User: The target is an exosome protein from unclassified Candidatus Bathyarchaeota.

Target sequence: MKKMLKPLRISWRAENHRARLSLRENLKVKSALIKSSGSELSSKIPIAFIDLRVFAHATEDVDKVLAAVRNFIPAELIDMVVFKKSNLTGHHGNPIVLLETKIKDRKVAQAVLEKLSQGLPILDKETLSSEIGQRVEKGNLYLRLDKQSAYLGELRLCQTDSIHLRIHFKKHSVEEVVDICRSFGLLP

Starting binder: MSREEKIEELIRELEALVQRYPDVDERPAEDIAAFIGHAANQDEDDDDEDAIDWLRYDIRALERAAQ

Structure prediction before any mutation:
């Protein structure tokens, strides 16, 4: 509780600095993609789609879980992404809410990957690199990200009670997926 | 394999995993089970194989964590 209050108290300076760095990186990546991606080359975006999936359990605020997963999407693109809500029942009769979306718009999917690549800390990128062979199957890259961090606007890998993200690439070999991830800065 | 057979295989794999590792984390196992039921109740469409592949990955990931 005190740990969460401290980030809020200092947030304007950290947020402004992080926003400036993120904007510079976004403009640099967009400029490089524009050079390679005229009308013909926008069909060369290497991502087929991105899936996001998260469970909200009975003790969780569904609106906060939704807000956490929406933070993966750049704010200017959020209206292009629709989350489906499904009410499920666990084995003991406990309610579970499933929030899911599939992002098939390739430019939106690319922006999500760019935001992930810019926001993930270097230690998490190193962890991902060491585990990449376990996370890539049939052209899919599987990531799990912390709900609480995402709610606060931060991206962190997490194995438990996480937001599930799948990136389906147009190239399916592990080597090709790794090359694409490096070009985006998701892998070192 | 038919979609129904793939769903039944996922159920059997999850059950076998939980039986083999009795201290596996119940929360992700319950979430996977709920998602299998959700996938089984969906109409077949272009996205059905994507859900099954994801569930296979989730079960293998849970097994790796239990080992």
């Amino acid at each position: 509780m005190k740990k969460m209050l401290k980030p809020l108290r200092i947030s304007w300076r950290a947020e402004n600095h992080r926003a400036r760095l993120s904007l510079r990186e976004n403009l640099k990546v967009k400029s490089a993609l524009i050079k390679s991606s005229g009308s013909e080359l926008s069909s060369k975006i290497p991502i087929a789609f991105i899936d996001l999936r998260v469970f909200a359990h009975a003790t969780e605020d569904v609106d906060k879980v939704l807000a956490a997963v929406r933070n993966f999407i750049p704010a200017e693109l959020i209206d292009m992404v629709v989350f489906k809500k499904s009410n499920l029942t666990g084995h003991h009769g406990n309610p579970i809410v499933l929030l899911e979306t599939k992002i098939k718009d390739r430019k939106v999917a690319q922006a999500v990957l760019e935001k992930l690549s810019q926001g993930l800390p270097i230690l998490d990128k190193e962890t991902l690199s060491s585990e990449i062979g376990q996370r890539v199957e049939k052209g899919n890259l599987y990531l799990r990200l912390d709900k609480q961090s995402a709610y606060l606007g931060e991206l962190r890998l997490c194995q438990t009670d996480s937001i599930h993200l799948r990136i389906h690439f147009k190239k399916h070999s592990v080597e090709e997926v790794v090359d694409i991830c490096r070009s985006f800065g998701l892998l070192p | 394999m038919s979609r129904e057979e793939k769903i039944e295989e996922l159920i059997r794999e999850l059950e076998a995993l939980v039986q083999r590792y009795p201290d596996v984390d119940e929360r992700p196992a319950e979430d996977i089970a709920a998602f299998i039921g959700h996938a089984a109740n969906q109409d077949e469409d272009d996205d059905d194989e994507d859900a099954i592949d994801w569930l296979r990955y989730d079960i293998r990931a849970l097994e790796r964590a239990a080992q």

Advisor: All structures and binding outcomes here are computed predictions, not laboratory measurements.

User: Binder Glu30 in helix 2 grazes target His91, and Ala51 in helix 3 grazes target Arg166. Say what E30Y/A51M does to the interaction.

Advisor: Nothing notable; the predicted interaction holds. Tyr30 rests against His91 and Met51 still only brushes Arg166, so the extra bulk seems to add little. The parent sequence stays.

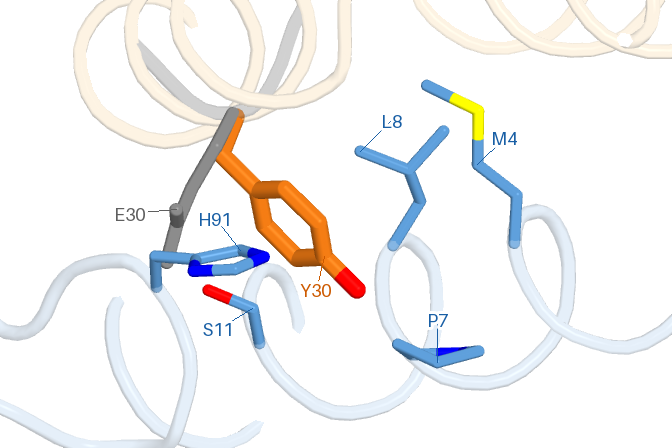
E30Y near target His91, with old side chains gray, new ones orange and target residues blue. Here and below, any dashes link polar atoms that lie close in one sampled model; only those that persist from model to model count as bonds in the text.

User: Binder Asp31 hydrogen-bonds to target His57, and Tyr57 lies against target Arg135 and Tyr142. Would you expect D31N/Y57R to loosen the hold?

Advisor: Yes, the predicted hold loosens greatly. The binder shifts, and although Arg57 pairs with target Glu137, Asn31 and binder Arg27 lack the bonds to His57. Losing those may outweigh the new salt bridge.

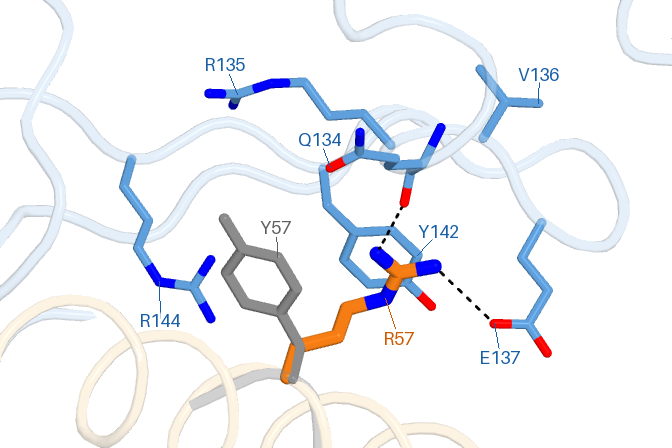
Y57R beside target Glu137, Tyr142 and Arg144.

User: Binder Arg27 bonds to target His57, and Asp58 bridges target Arg53 and Arg144. If I introduce R27H/D58S, does binding go down?

Advisor: Yes, predicted binding drops sharply. His27 preserves its contacts, but Ser58 has no lasting partner. The likely cost is removing a negative charge between two arginines.

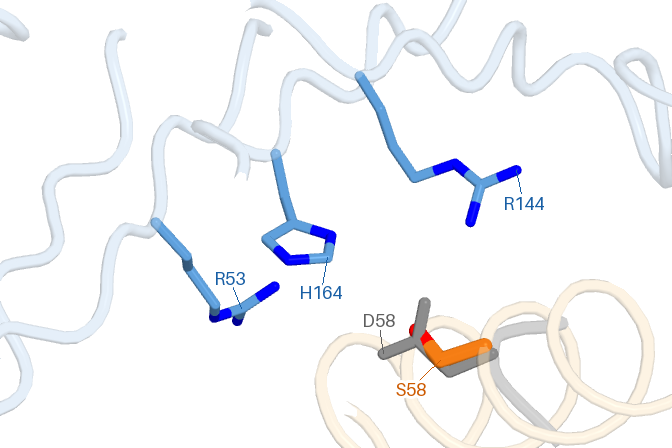
D58S with target Arg53, Arg144 and His164.

User: In helix 3, Asp53 pairs with target Lys138 and Arg64 leans on target Gln134. What does D53Q/R64M do?

Advisor: It loosens the modelled interaction. Gln53 trades the salt bridge for a hydrogen bond to target Asn140, and Met64 hardly reaches Gln134. A neutral amide may suit this basic patch less well.

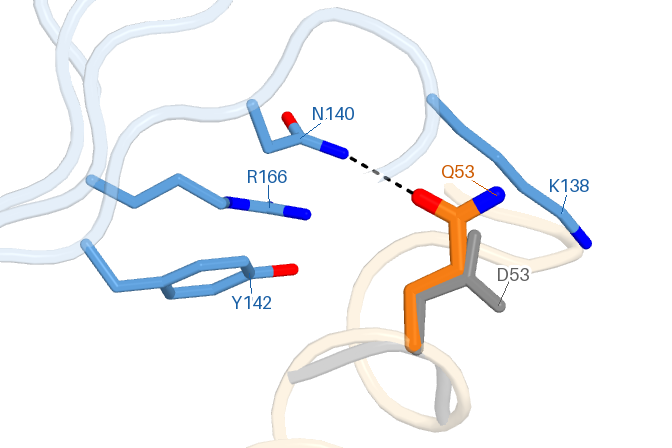
D53Q among target Lys138, Asn140 and Arg166.

User: Binder Phe35 covers target Arg53, Phe55 and Leu98, while loop residue Asp50 engages target Lys102 and Arg166. Would F35G/D50E loosen the hold?

Advisor: Yes, severely: the prediction finds no reliable binding arrangement. Glycine removes a large hydrophobic surface and can destabilize a helix, though the longer Glu50 could also contribute.

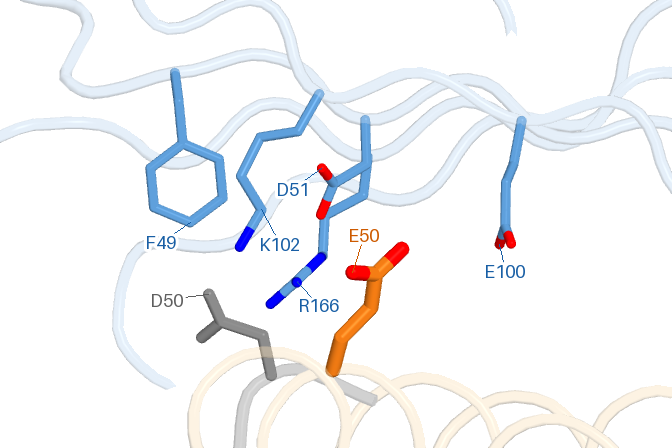
D50E near target Phe49, Lys102 and Arg166.

User: Binder Ala33 has no steady partner, and Asp53 pairs with target Lys138. With A33M/D53E, does binding go down?

Advisor: No, predicted binding holds steady. Met33 reaches target Leu8, and Glu53 engages target Asn140 and Arg166. Compared with Gln53, this suggests that charge matters more than the exact partner. The parent sequence stays.

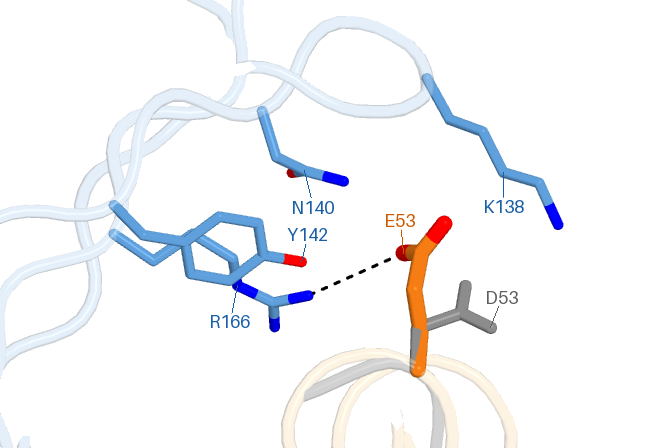
D53E with target Lys138, Asn140 and Arg166.

User: Binder Glu30 skims target His91 and Asn94, and Phe35 covers target Arg53, Phe55 and Leu98. Say what E30D/F35Y does.

Advisor: It tightens the predicted interaction, and this becomes the parent sequence. The shorter Asp30 hydrogen-bonds to Asn94 and the His91 backbone. Tyr35 keeps the ring's packing and adds a hydrogen bond to target Glu100. Either could explain the gain.

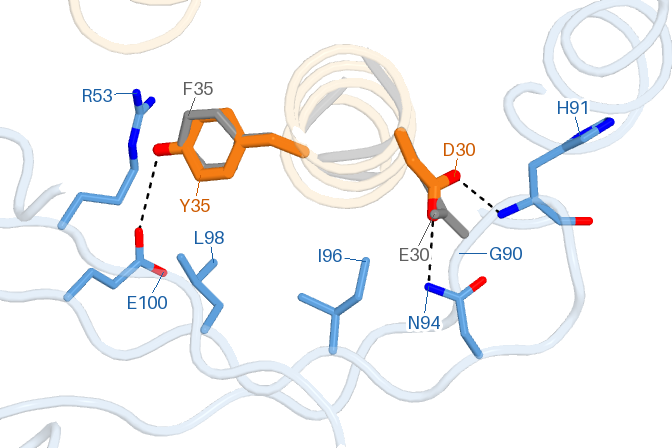
E30D/F35Y against target His91, Asn94, Leu98 and Glu100.

User: Arg12 in helix 1 has no steady target contact, and binder Ala33 grazes target Leu8. Would R12W/A33I loosen the hold?

Advisor: Yes, the predicted hold is far weaker, with no dependable docking. The old contacts don't explain it; bulky tryptophan or branched isoleucine might disturb the binder's helices.

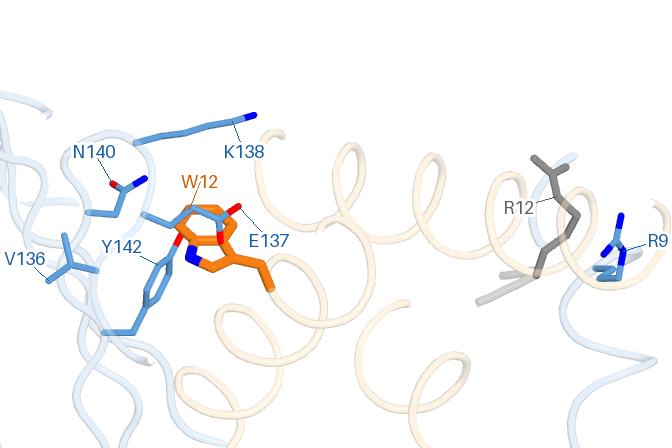
R12W overlaid on the parent pose, near target Arg9, Glu137 and Lys138.

User: Binder Ile7 touches target Trp12, and Arg64 hydrogen-bonds to target Gln134. If I introduce I7A/R64G, does binding go down?

Advisor: No, it is predicted to hold steady. Both contacts vanish and the binder shifts, so they appear dispensable. That also points toward Gln53 as the trouble in D53Q/R64M. The parent sequence stays.

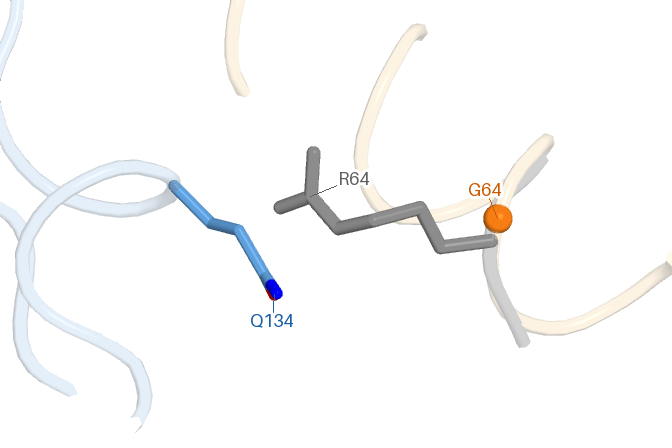
R64G beside target Gln134.

User: In the binder's loop, Asp43 pairs with target Arg24, and Asp50 contacts target Phe49, Lys102 and Arg166. What does D43Q/D50M do?

Advisor: It greatly loosens the modelled interaction, leaving no trustworthy complex. Both mutations remove acids facing basic residues, a plausible cause, but their shares can't be separated.

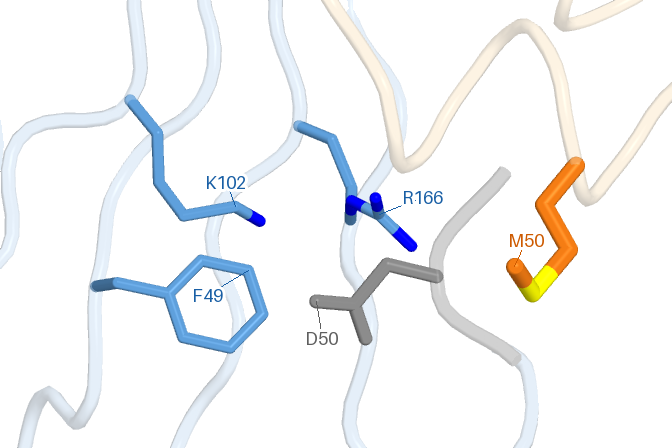
D50M overlaid on the parent pose, with target Phe49, Lys102 and Arg166.

User: Binder Ala33 grazes target Leu8, while Trp54 spreads across target Asp51, Arg53, Tyr142 and His164 through Arg166. Would A33I/W54L loosen the hold?

Advisor: Yes, drastically; no convincing placement is predicted. Leucine offers less surface than tryptophan, but Ile33 has now appeared in two such collapses, so position 54 may not be responsible.

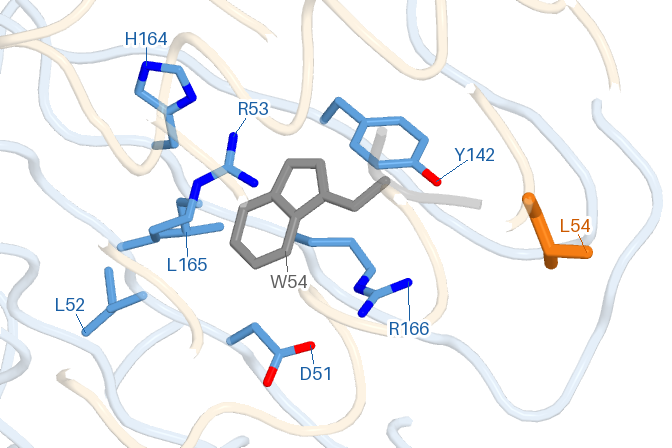
W54L overlaid on the parent pose, with target Arg53, Tyr142 and Arg166.

User: Neither Leu14 in helix 1 nor Asp45 in the loop steadily touches the target. With L14I/D45A, does binding go down?

Advisor: No, computed binding holds steady. Neither replacement finds a partner, suggesting that not every loop acid is needed. The parent sequence stays.

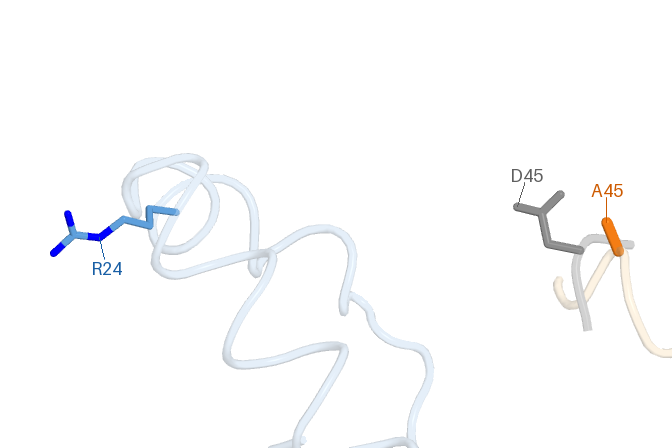
D45A near target Arg24.

User: Binder Glu15 pairs with target Arg9, and Asp43 with target Arg24. Say what E15D/D43K does.

Advisor: It loosens the predicted interaction so much that no arrangement is credible. Lys43 would face a like charge, and the shorter Asp15 might miss Arg9. Both steps replacing Asp43 fare badly, though neither isolates it.

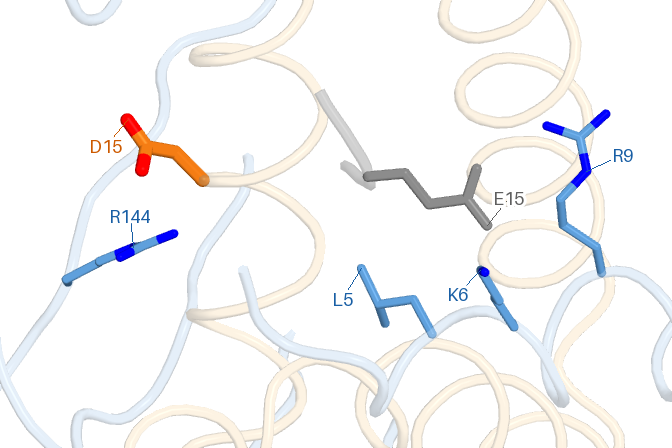
E15D overlaid on the parent pose, near target Leu5 and Arg9.

User: Binder Asp30 bonds to target His91 and Asn94, while Asn41 brushes target Asn16 and its neighbors. Would D30E/N41A loosen the hold?

Advisor: No, the predicted hold is about unchanged. Glu30 touches His91 without the hydrogen bonds, and Ala41 skims Asn16. Those bonds seem optional, hinting that Tyr35 mattered more in E30D/F35Y. The parent sequence stays.

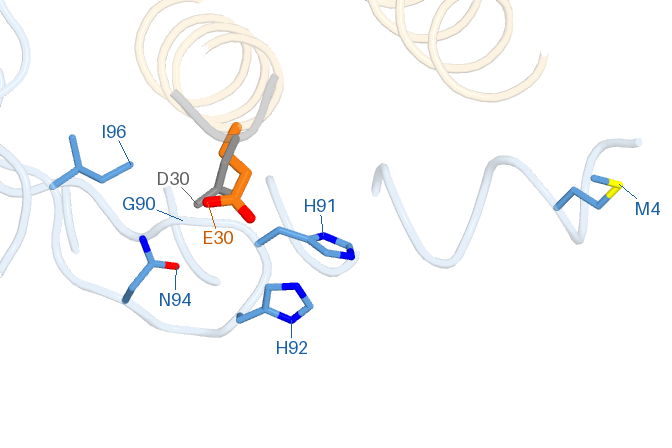
D30E beside target Gly90, His91 and Asn94.

User: Binder Trp54 covers a broad patch including target Tyr142 and Arg166, and Ala61 just reaches target Arg144. If I introduce W54P/A61V, does binding go down?

Advisor: No, predicted binding goes up, giving a new parent sequence. Pro54 keeps contact with Tyr142 and Arg166, and Val61 packs against Arg144. The binder shifts: its Asp50 lets go of target Lys102, while its Asp48 and Glu49 reach target His168 and Phe49, respectively. Proline can fit near a helix's start and may reposition the loop, though valine could also supply the gain.

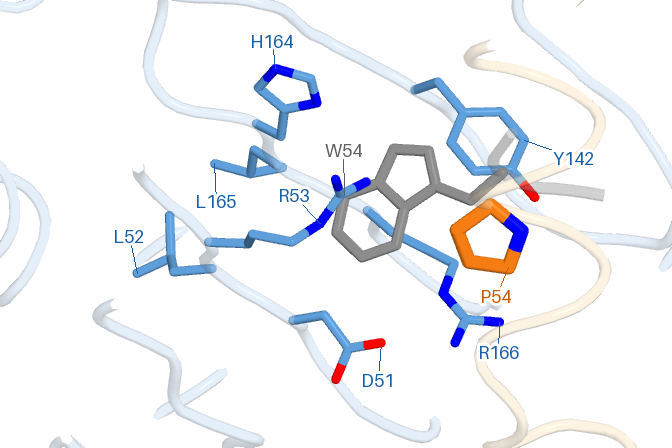
W54P against target Tyr142, His164 and Arg166.

User: Binder Arg27 and Asp31 both hydrogen-bond to target His57. What does R27Q/D31E do?

Advisor: Nothing notable; the modelled interaction holds despite a shift. Both bonds survive. Gln27 also bonds to target Asp161, while Glu31 brings a like charge near it, perhaps cancelling the benefit. The parent sequence stays.

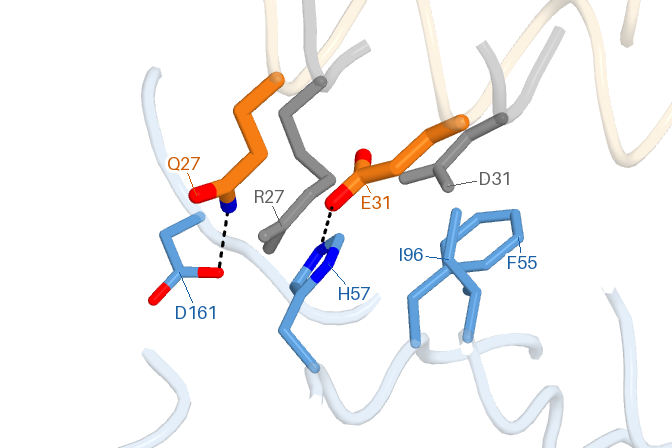
R27Q/D31E near target Phe55, His57 and Asp161.

User: Pro28 in helix 2 has no steady partner, and Asp31 contacts target Phe55 and His57. Would P28E/D31E loosen the hold?

Advisor: No, the predicted hold is about the same. Glu28 forms a salt bridge with target Arg144, possibly offset by Glu31 again approaching Asp161. The parent sequence stays.

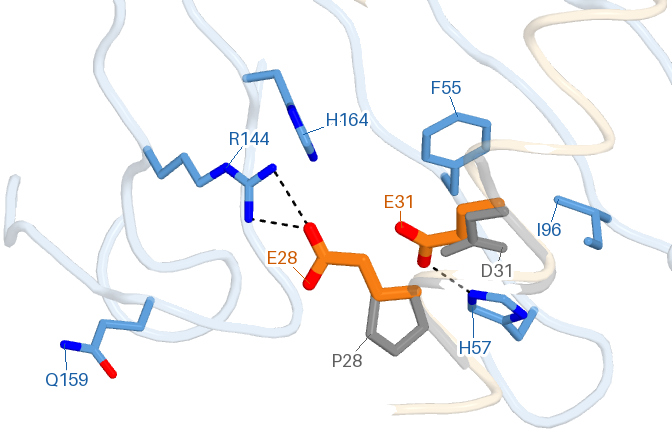
P28E/D31E with target Phe55, His57 and Arg144.

User: Which design is best overall, and what does this target want?

Advisor: The best carries E30D/F35Y/W54P/A61V and is predicted to bind better than the start, with a confidently modelled interface.

Final sequence: MSREEKIEELIRELEALVQRYPDVDERPADDIAAYIGHAANQDEDDDDEDAIDPLRYDIRVLERAAQ

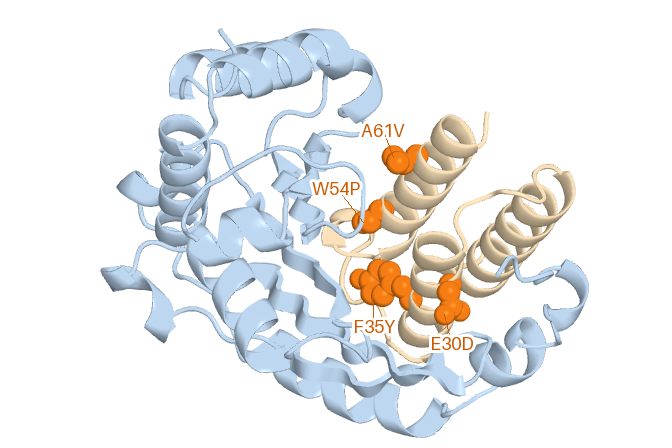
The final complex, with the target pale blue, the binder pale orange and changed side chains as orange spheres.

Advisor: On binder helix 2, the predictions favor an aromatic ring at 35 over target Arg53, Phe55 and Leu98, with Ala34 and His38 covering target Leu88. Positions 27 and 31 should keep their hydrogen bonds to target His57.

On helix 3, they favor acids facing basic residues: Asp58 between target Arg53 and Arg144, and Asp or Glu at 53. Binder Tyr57 and Pro54 sit against target Tyr142, and Val61 against Arg144; proline and valine were tried only together. In the loop, they favor keeping Asp43 and residues 48 to 50, whose backbone bonds to target Arg166.

Binder positions 7, 14, 30, 41, 45 and 64 appear tolerant. The predictions argue against glycine at 35, isoleucine at 33, removing the acids at 43, 53 or 58, and replacing Asp50, although each warning rests on paired mutations.